Q: The target is ribosomal silencing factor RsfS from Actinomycetota, and the binder is a nanobody. Both are numbered sequentially along the chain.
Target sequence: MSHSSKSTDVVLEAAAAASSKKAERIEILDVSSLLVITDHFLICSGNTERQVRGISDEIERKLREERGLKPARREGERESRWIVLDFVDFVVHVFHEEERDYYDLERLWSDAPKVPFEDVWEGTDESAAAEATQAS
Starting binder sequence: QVQLVESGGGLVQAGGSLRLSCAASGITFSYLQMAWYRQDPGKQRALVARINFGGTTNYDDSVKGRFTISRDNAKNTVHLQMNSLKPEDTAVYYCNAIYVPYLPHYWGQGTQVTVSS

Co-folded model of the target and the binder:
């Protein structure tokens, strides 16, 4: 319905903001049938604490400027190894890659349908070729 | 209301063993990531051991080989088996849970472990 479409559009904008800061393994999970508290998780990774914070800051900046949205709560910003931005209708998880590998959230939520996100890749052809080879 | 209740602490001689237990209630246990922390007087809580949903563990270097964290999802419990205890292991030990959907931490009230030399 319209609220579901609107929430999906906003989470896709958040994913695009993450991508602009070169976040990796960007996934959007539809958890609306599993949880009553939120509709989507956006999960993504950075390679350093600085990049994790940069991804989180860009998501927050983009949604504030484009949509007038602020997160209802934030967690984990001090250490910047697992940052959560709670936008009520969706929750953003920005991980340092080591913490993401440890916590394995995608395995925990493996029953959640994935919302397609086409990460616009601006890198070299070699990176695209490596990605295609790895995906198979 | 979420509750974490620790038990199993106490006084033990160096070289001895204790088994700490933590029972969780009021929350879906399958979404909890579990850990044990310790607190020394005047210091911040420090991670001792953690265990994810799939059973993967991490340990502070000072306890590797001596402590084992485990979880029993059927009983909603997590345990810390503490072997070869040393006087420097003396601290208040806290059970910790992270509710993964949006990362609030829940804490027990703590259990004292005292290792005499």
């Amino acid at each position: 319905m319209s609220h579901s479409s609107k929430s999906t559009d906003v989470v896709l904008e958040a994913a695009a903001a993450a991508s602009s800061k070169k976040a990796e393994r960007i996934e959007i999970l539809d958890v609306s049938s599993l949880l009553v508290i939120t509709d989507h998780f956006l999960i993504c990774s950075g390679n350093t604490e600085r990049q994790v914070r940069g991804i989180s800051d860009e998501i927050e900046r983009k949604l504030r400027e484009e949509r007038g949205l602020k997160p209802a709560r934030r967690e984990g910003e001090r250490e910047s190894r697992w940052i959560v931005l709670d936008f009520v209708d969706f929750v953003v998880h920005v991980f340092h890659e080591e913490e993401r590998d440890y916590y394995d959230l995608e395995r925990l939520w493996s029953d959640a349908p994935k919302v397609p996100f086409e990460d616009v890749w601006e890198g070299t052809d070699e990176s695209a070729a490596a990605e295609a080879t790895q995906a198979s | 209301q979420v509750q974490l209740v620790e038990s199993g602490g106490g006084l033990v001689q160096a070289g001895g063993s204790l088994r700490l237990s933590c029972a969780a209630s009021g929350i879906t246990f399958s979404y909890l990531q579990m850990a044990w922390y310790r607190q020394d007087p005047g210091k911040q809580r420090a991670l001792v051991a953690r265990i994810n949903f799939g059973g993967t563990t991490n340990y502070d270097d000072s306890v590797k080989g001596r402590f084992t964290i485990s979880r029993d999802n059927a009983k909603n419990t997590v345990h810390l088996q503490m072997n070869s205890l040393k006087p420097e292991d003396t601290a208040v030990y806290y059970c910790n849970a992270i509710y993964v959907p949006y990362l609030p931490h829940y804490w027990g009230q703590g259990t004292q472990v005292t290792v005499s030399s």
Are the structures and binding results measured?

A: No. Every structure and every binding outcome discussed here is a computer prediction, not a laboratory measurement.

Q: Take Ile98Met/Tyr102Lys, both in CDR3. In the starting design, Ile98 lies only lightly against the target's Trp82 and Tyr103, while Tyr102 packs against the target's Ile37, Arg73 and Val91. Would you expect this edit to destabilise the complex?

A: Yes, the complex is likely destabilised. The prediction no longer settles on a reliable placement for either new side chain, so there are no new contacts to read. Lys102 gives up an aromatic ring and brings a positive charge towards the target's Arg73, a likely handicap, though the two edits cannot be separated. The starting design remains the current lead.

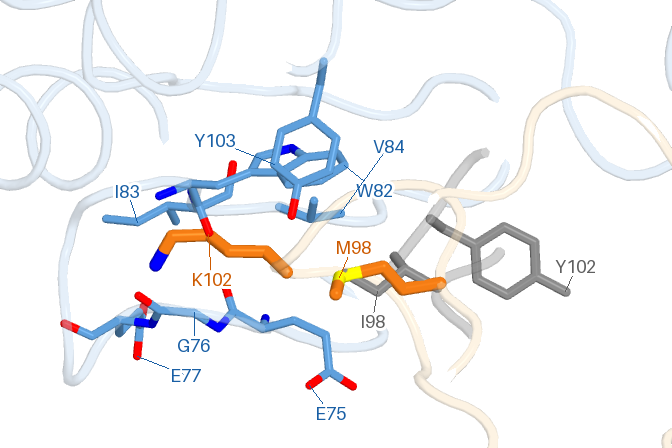
Ile98Met/Tyr102Lys laid onto the earlier design's pose, near the target's Glu75, Trp82, Val84 and Tyr103, with old side chains gray, new ones orange and target residues blue. Each close-up shows one of several predicted models, with close polar atoms joined by dashes; the discussion ignores those that don't recur across predictions.

Q: Next, Gly54Ser/Leu103Gly. Gly54, in CDR2, has no steady contact with the target; Leu103, in CDR3, packs on the target's Glu75, Trp82 and Val84. Evaluate the effect on affinity.

A: Predicted affinity increases, by a large margin. Ser54 now packs on the target's Arg107, and the backbone of the binder's Tyr102 gains a hydrogen bond to Arg73. Against that, Gly103 keeps only slight contact with the target, and the binder's Arg50 loses its hydrogen bond to the target's Tyr103. This mix of gains and losses doesn't explain so large an improvement, nor show which edit drives it. Both are carried forward in the new current lead.

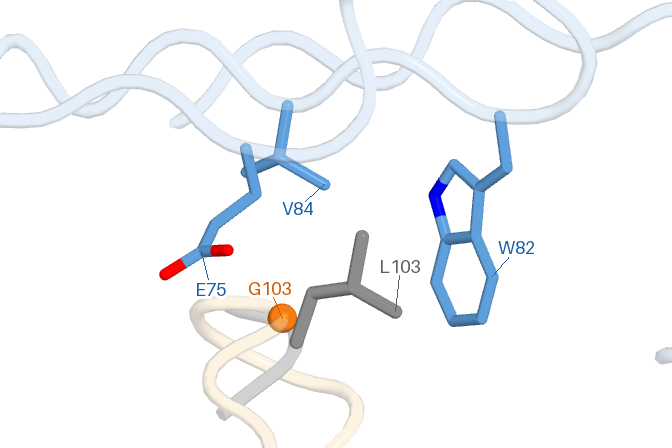
Leu103Gly beside the target's Glu75, Trp82 and Val84.

Q: On that lead, consider Phe53His/Pro104Glu. Phe53, in CDR2, packs on the target's Asp104, Arg107 and Leu108; Pro104, in CDR3, has slight contact with Arg73 and Glu75. Is this a favourable change?

A: Yes, it is predicted to be favourable, by a clear margin. Glu104 forms a salt bridge with the target's Arg73, while His53 hydrogen-bonds to the backbone of Tyr103 and still packs on Leu108. The backbone hydrogen bond from the binder's Tyr102 to Arg73 is lost. Opposite charges meeting at Arg73 probably help, but His53 may contribute too. Both edits join the current lead.

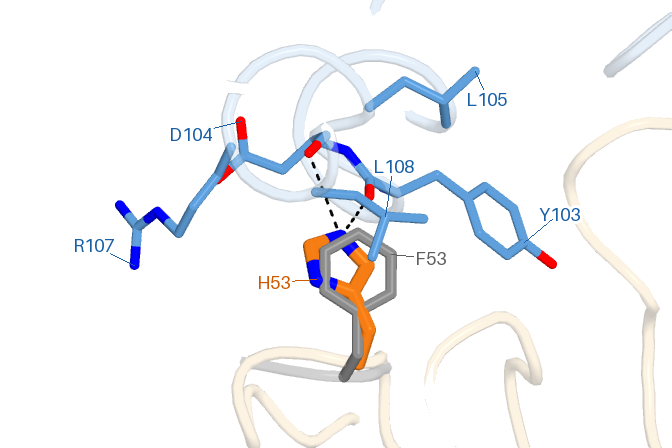
Phe53His beside the target's Tyr103, Asp104, Arg107 and Leu108.

Q: Now Ser54Arg/Thr56Val, both in CDR2. Ser54 lies lightly against the target's Arg107, and Thr56 packs on Tyr102. Up, down or flat for binding?

A: Down, according to the prediction. Arg54 gains a salt bridge with the target's Asp104 and packs on Arg107, but that puts two positive charges close together, which may offset the benefit. Val56 still packs on Tyr102 and adds a backbone hydrogen bond to it; the binder's His53 also packs on Tyr103. More contacts do not bring a better prediction here, and the current lead stands.

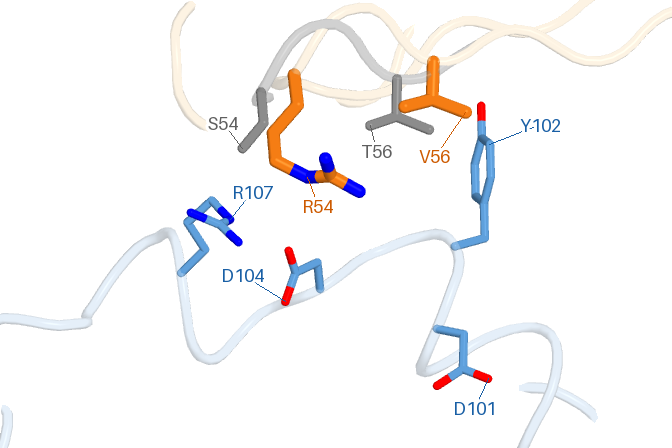
Ser54Arg/Thr56Val beside the target's Tyr102, Asp104 and Arg107.

Q: Then Gln33Tyr/Glu104Lys. Gln33, in CDR1, packs on the target's Tyr103, and Glu104 holds the salt bridge with Arg73. Compared with the current lead, has binding improved?

A: No, predicted binding has declined. Tyr33 makes more contact than Gln33 did, packing on the target's Tyr102 and Tyr103 and hydrogen-bonding to the backbone of Tyr103. The binder's Tyr99 and Pro101 also gain packing, on Ile37 and Phe41. Lys104, however, replaces an attraction to Arg73 with a repulsion between like charges, the likelier cause of the decline. The current lead is unchanged.

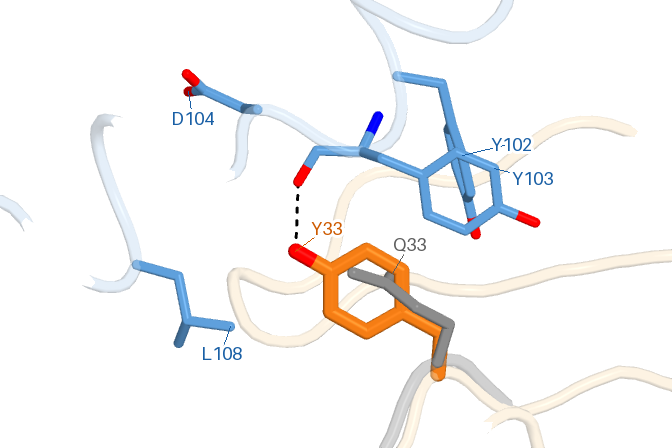
Gln33Tyr beside the target's Tyr102, Tyr103 and Leu108.

Q: What about Tyr31Met/Ser54Gln? Tyr31, in CDR1, packs on the target's Leu35, Leu108 and Trp109; Ser54 has slight contact with Arg107. What's the effect on binding?

A: Negative, as predicted. Met31 keeps its packing on Trp109 but loses Leu35 and Leu108, whereas Gln54 packs more firmly on Arg107. Losing the broad aromatic ring at 31 probably costs more than the longer side chain at 54 returns, though the edits were not tested apart. The current lead stays.

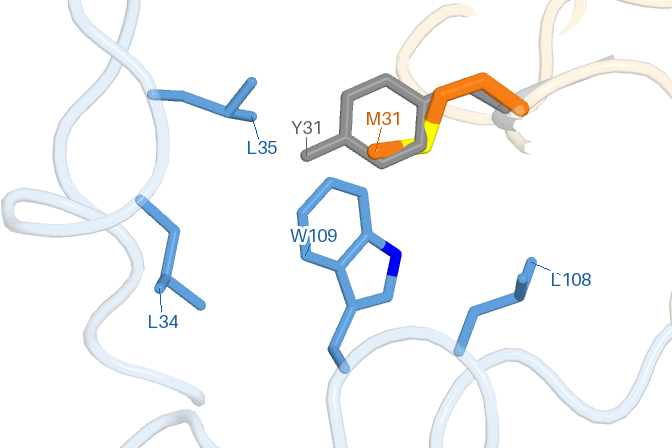
Tyr31Met beside the target's Leu35, Leu108 and Trp109.

Q: Next is Tyr102Leu/Gly103Tyr in CDR3. Tyr102 packs on the target's Ile37, Arg73, Asp86 and Val91; Gly103 lies lightly against Glu75, Trp82 and Val84. Would this destabilise the complex?

A: Yes, the complex is likely destabilised, and heavily. Neither new side chain is placed reliably, so no replacement contacts can be described. Leu102 lacks the aromatic ring and the polar hydroxyl of tyrosine, a plausible loss, but the bulky Tyr103 may share the blame. The current lead is kept.

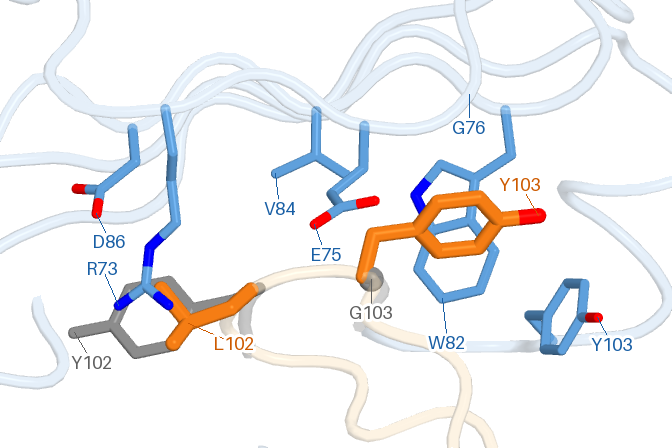
Tyr102Leu/Gly103Tyr laid onto the earlier design's pose, near the target's Arg73, Glu75, Trp82, Val84 and Asp86.

Q: Consider Asn52Leu/Glu104Lys. Asn52, in CDR2, packs on the target's Tyr102 and hydrogen-bonds with it through both its own backbone and its side chain. Glu104 pairs with Arg73. Evaluate the effect on affinity.

A: Predicted affinity decreases, by a large margin. Leu52 packs on the target's Tyr102 and Tyr103 but makes neither hydrogen bond, and the backbone hydrogen bond from the binder's Ile51 to Tyr102 also goes. Lys104 has only slight contact with Arg73 and Glu75. New contacts elsewhere, from the binder's Gln33, Pro101 and Tyr102, don't rescue the prediction. A greasy side chain cannot replace asparagine's polar contact, and the lost salt bridge probably adds to the damage. The current lead holds.

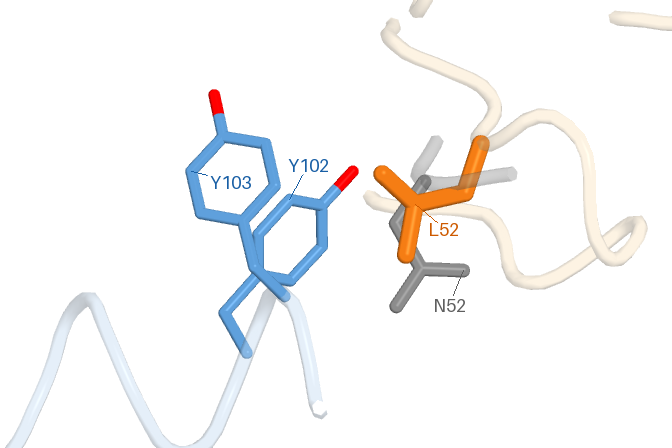
Asn52Leu beside the target's Tyr102 and Tyr103.

Q: And Ile51Asp/Glu104Asp? Ile51, in CDR2, makes a backbone hydrogen bond to the target's Tyr102; Glu104 pairs with Arg73. Is the change favourable?

A: No, it is predicted to be strongly unfavourable. Asp51 keeps the backbone hydrogen bond, and Asp104 keeps the salt bridge, though it now sits close to the like-charged Glu75. That repulsion may hurt, but the contacts alone don't account for so large a drop. The current lead remains.

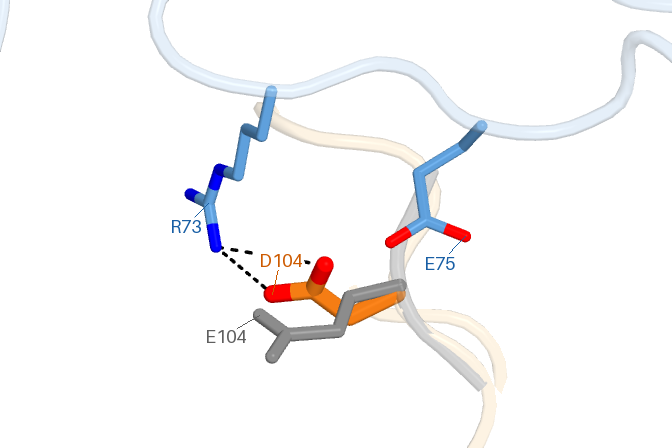
Glu104Asp beside the target's Arg73 and Glu75.

Q: Now Gln33His/Val100Leu. Gln33 packs on the target's Tyr103; Val100, in CDR3, packs on Trp82, Leu105, Leu108 and Trp109. Up, down or flat?

A: Up, by a large predicted margin. His33 hydrogen-bonds to the target's Tyr102 and packs on both Tyr102 and Tyr103. Leu100 exchanges Trp109 for Tyr103 while keeping Trp82, Leu105 and Leu108. The binder's Asn52 also gains packing on Tyr103 and a side-chain hydrogen bond to its backbone, although Ile51 loses its backbone hydrogen bond to Tyr102. An aromatic, polar side chain at 33 and a slightly larger greasy one at 100 plausibly suit this surface, but their shares are unknown. Both enter the new current lead.

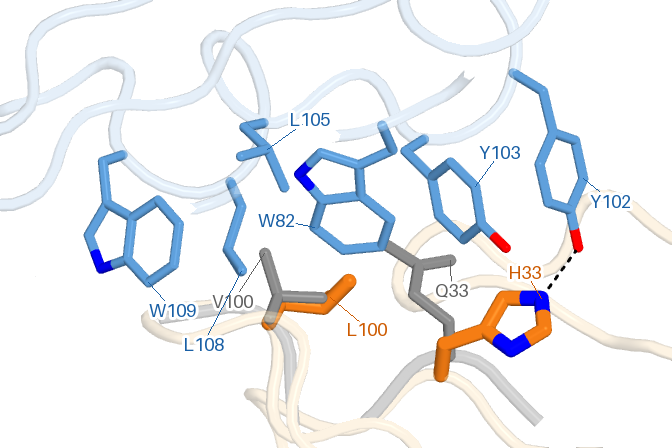
Gln33His/Val100Leu beside the target's Trp82, Tyr102, Tyr103, Leu105 and Leu108.

Q: On this lead, try Tyr31Lys/Leu100Phe. Tyr31 packs on the target's Leu35, Leu108 and Trp109; Leu100 packs on Trp82, Tyr103, Leu105 and Leu108. Has binding improved against the current lead?

A: No, predicted binding has declined sharply. Lys31 packs only on Leu108, with a hydrogen bond to its backbone. Phe100 reaches Phe41, Trp82, His93, Leu105 and Trp109. Ile51 regains its backbone hydrogen bond to Tyr102, but His33 loses its contacts with that residue and Asn52 its hydrogen bond to the backbone of Tyr103. Those losses probably outweigh the new packing; which edit causes them is unclear. The current lead stays.

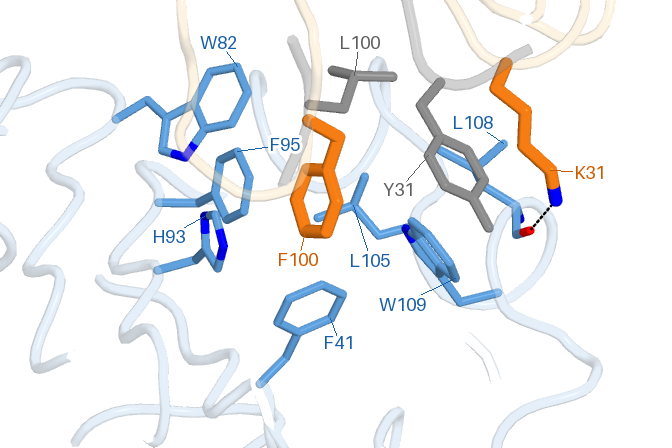
Tyr31Lys/Leu100Phe beside the target's Phe41, Trp82, His93, Leu105, Leu108 and Trp109.

Q: Then His53Ser/Tyr102Phe. His53 hydrogen-bonds to the backbone of the target's Tyr103 and Asp104 and packs on Arg107 and Leu108. Tyr102 packs on Ile37, Arg73, Asp86 and Val91. The effect?

A: Negative, and strongly so in the prediction. Neither new side chain has a dependable position. Serine is much smaller than histidine, and phenylalanine lacks tyrosine's hydroxyl; either loss could matter, and nothing here separates them. The current lead is unchanged.

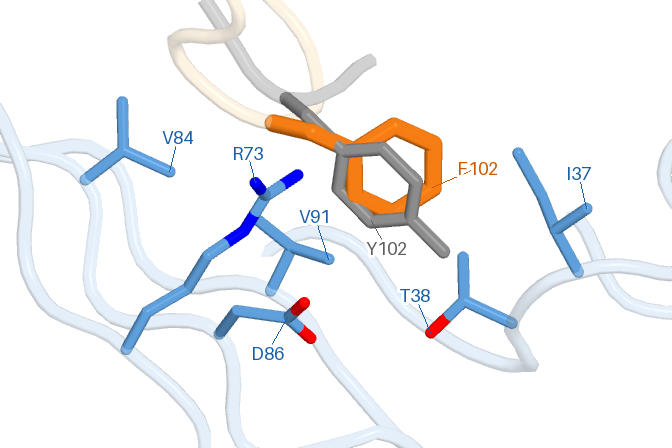
Tyr102Phe beside the target's Ile37, Arg73, Asp86 and Val91.

Q: Next, Arg50Trp/Glu104Trp. Arg50, in CDR2, packs on the target's Tyr102, and Glu104 pairs with Arg73. Would this destabilise the complex?

A: Yes, the complex is likely destabilised, by a large margin. Trp50 still packs on Tyr102, and Trp104 packs on Arg73 and Glu75, but the salt bridge is gone. The binder's His33 loses its hydrogen bond and packing with Tyr102, and Asn52 loses its packing there. An uncharged tryptophan cannot replace glutamate's charge pairing, a likely part of the cost. The current lead stands.

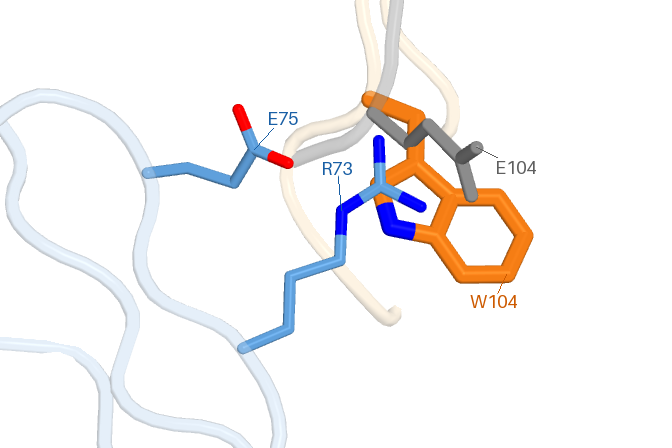
Glu104Trp beside the target's Arg73 and Glu75.

Q: What of Asn52Tyr/Gly103Ser? Asn52 packs on the target's Tyr102 and Tyr103 and its side chain hydrogen-bonds to the backbone of both. Gly103 has slight contact with Glu75, Trp82 and Val84. Evaluate the effect on affinity.

A: Predicted affinity decreases, again by a large margin. Neither replacement is placed with any certainty. Tyrosine is far bulkier than asparagine and may not fit in its place, but the serine at 103 was not tested separately. The current lead is retained.

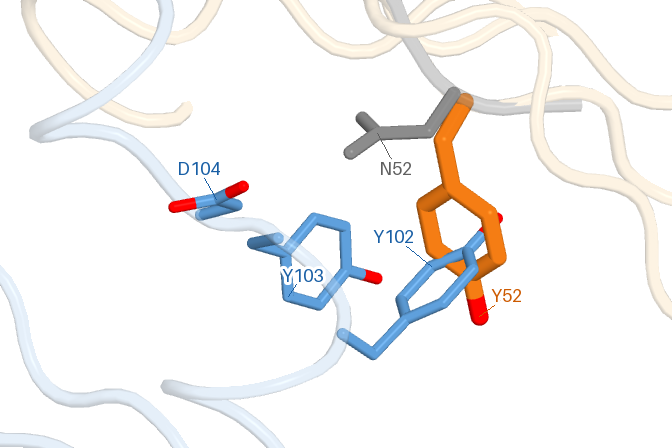
Asn52Tyr/Gly103Ser laid onto the earlier design's pose, showing Asn52Tyr near the target's Tyr102, Tyr103 and Asp104.

Q: And Ser54Trp/Gly103Leu? Ser54 lies lightly against the target's Arg107, and Gly103 against Glu75, Trp82 and Val84. Is it favourable?

A: Neutral: the prediction is neither favourable nor harmful. Trp54 packs on Asp104, Arg107 and Leu108, Leu103 packs on Glu75, Trp82 and Val84, and the binder's Tyr102 hydrogen-bonds to the backbone of Ile37. Meanwhile Asn52 loses its packing on Tyr103, and both Asn52 and His53 lose hydrogen bonds to that residue's backbone. The added packing and lost polar contacts may roughly cancel. The current lead is kept.

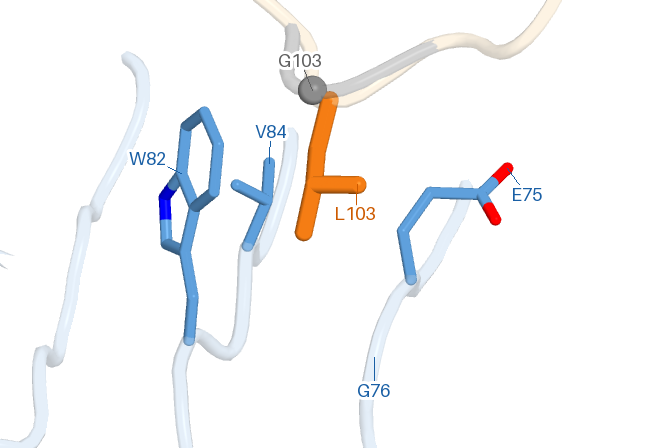
Gly103Leu beside the target's Glu75, Trp82 and Val84.

Q: Which design finishes best?

A: The one carrying Gln33His, Phe53His, Gly54Ser, Val100Leu, Leu103Gly and Pro104Glu, predicted to bind far better than the start.
Final binder sequence: QVQLVESGGGLVQAGGSLRLSCAASGITFSYLHMAWYRQDPGKQRALVARINHSGTTNYDDSVKGRFTISRDNAKNTVHLQMNSLKPEDTAVYYCNAIYLPYGEHYWGQGTQVTVSS

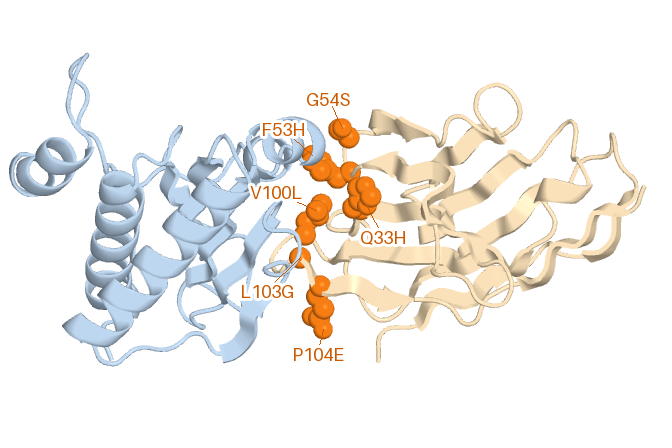
The whole final complex, with the target pale blue, the binder pale orange and the side chains that differ from the start shown as orange spheres.

Q: What does this target want from a binder?

A: The predictions favor polar side chains around the target's Tyr102 and Tyr103: asparagine at 52, with histidine at 33 and 53. Both tested replacements of Asn52, leucine and tyrosine, fare far worse, though each came with another edit.

They also favor a greasy, aromatic-rich contact: tyrosine at 31 against Leu35, Leu108 and Trp109, leucine at 100 against Trp82 and its neighbours, and tyrosine at 102 between Ile37, Arg73, Asp86 and Val91. Every replacement tried at 31 or 102 lowers the prediction, always in company.

At 104, glutamate suits Arg73. Lysine, aspartate and tryptophan all appear in weaker designs, so the predictions advise against a positive or uncharged side chain there, and suggest that even a shorter acid is risky. Positions 54 and 103 are less clear: serine and glycine arrive with a large gain, yet tryptophan and leucine together do about as well. Above all, extra contacts are a poor goal if they cost the polar contacts at Tyr102 and Tyr103 or the charge pairing at Arg73.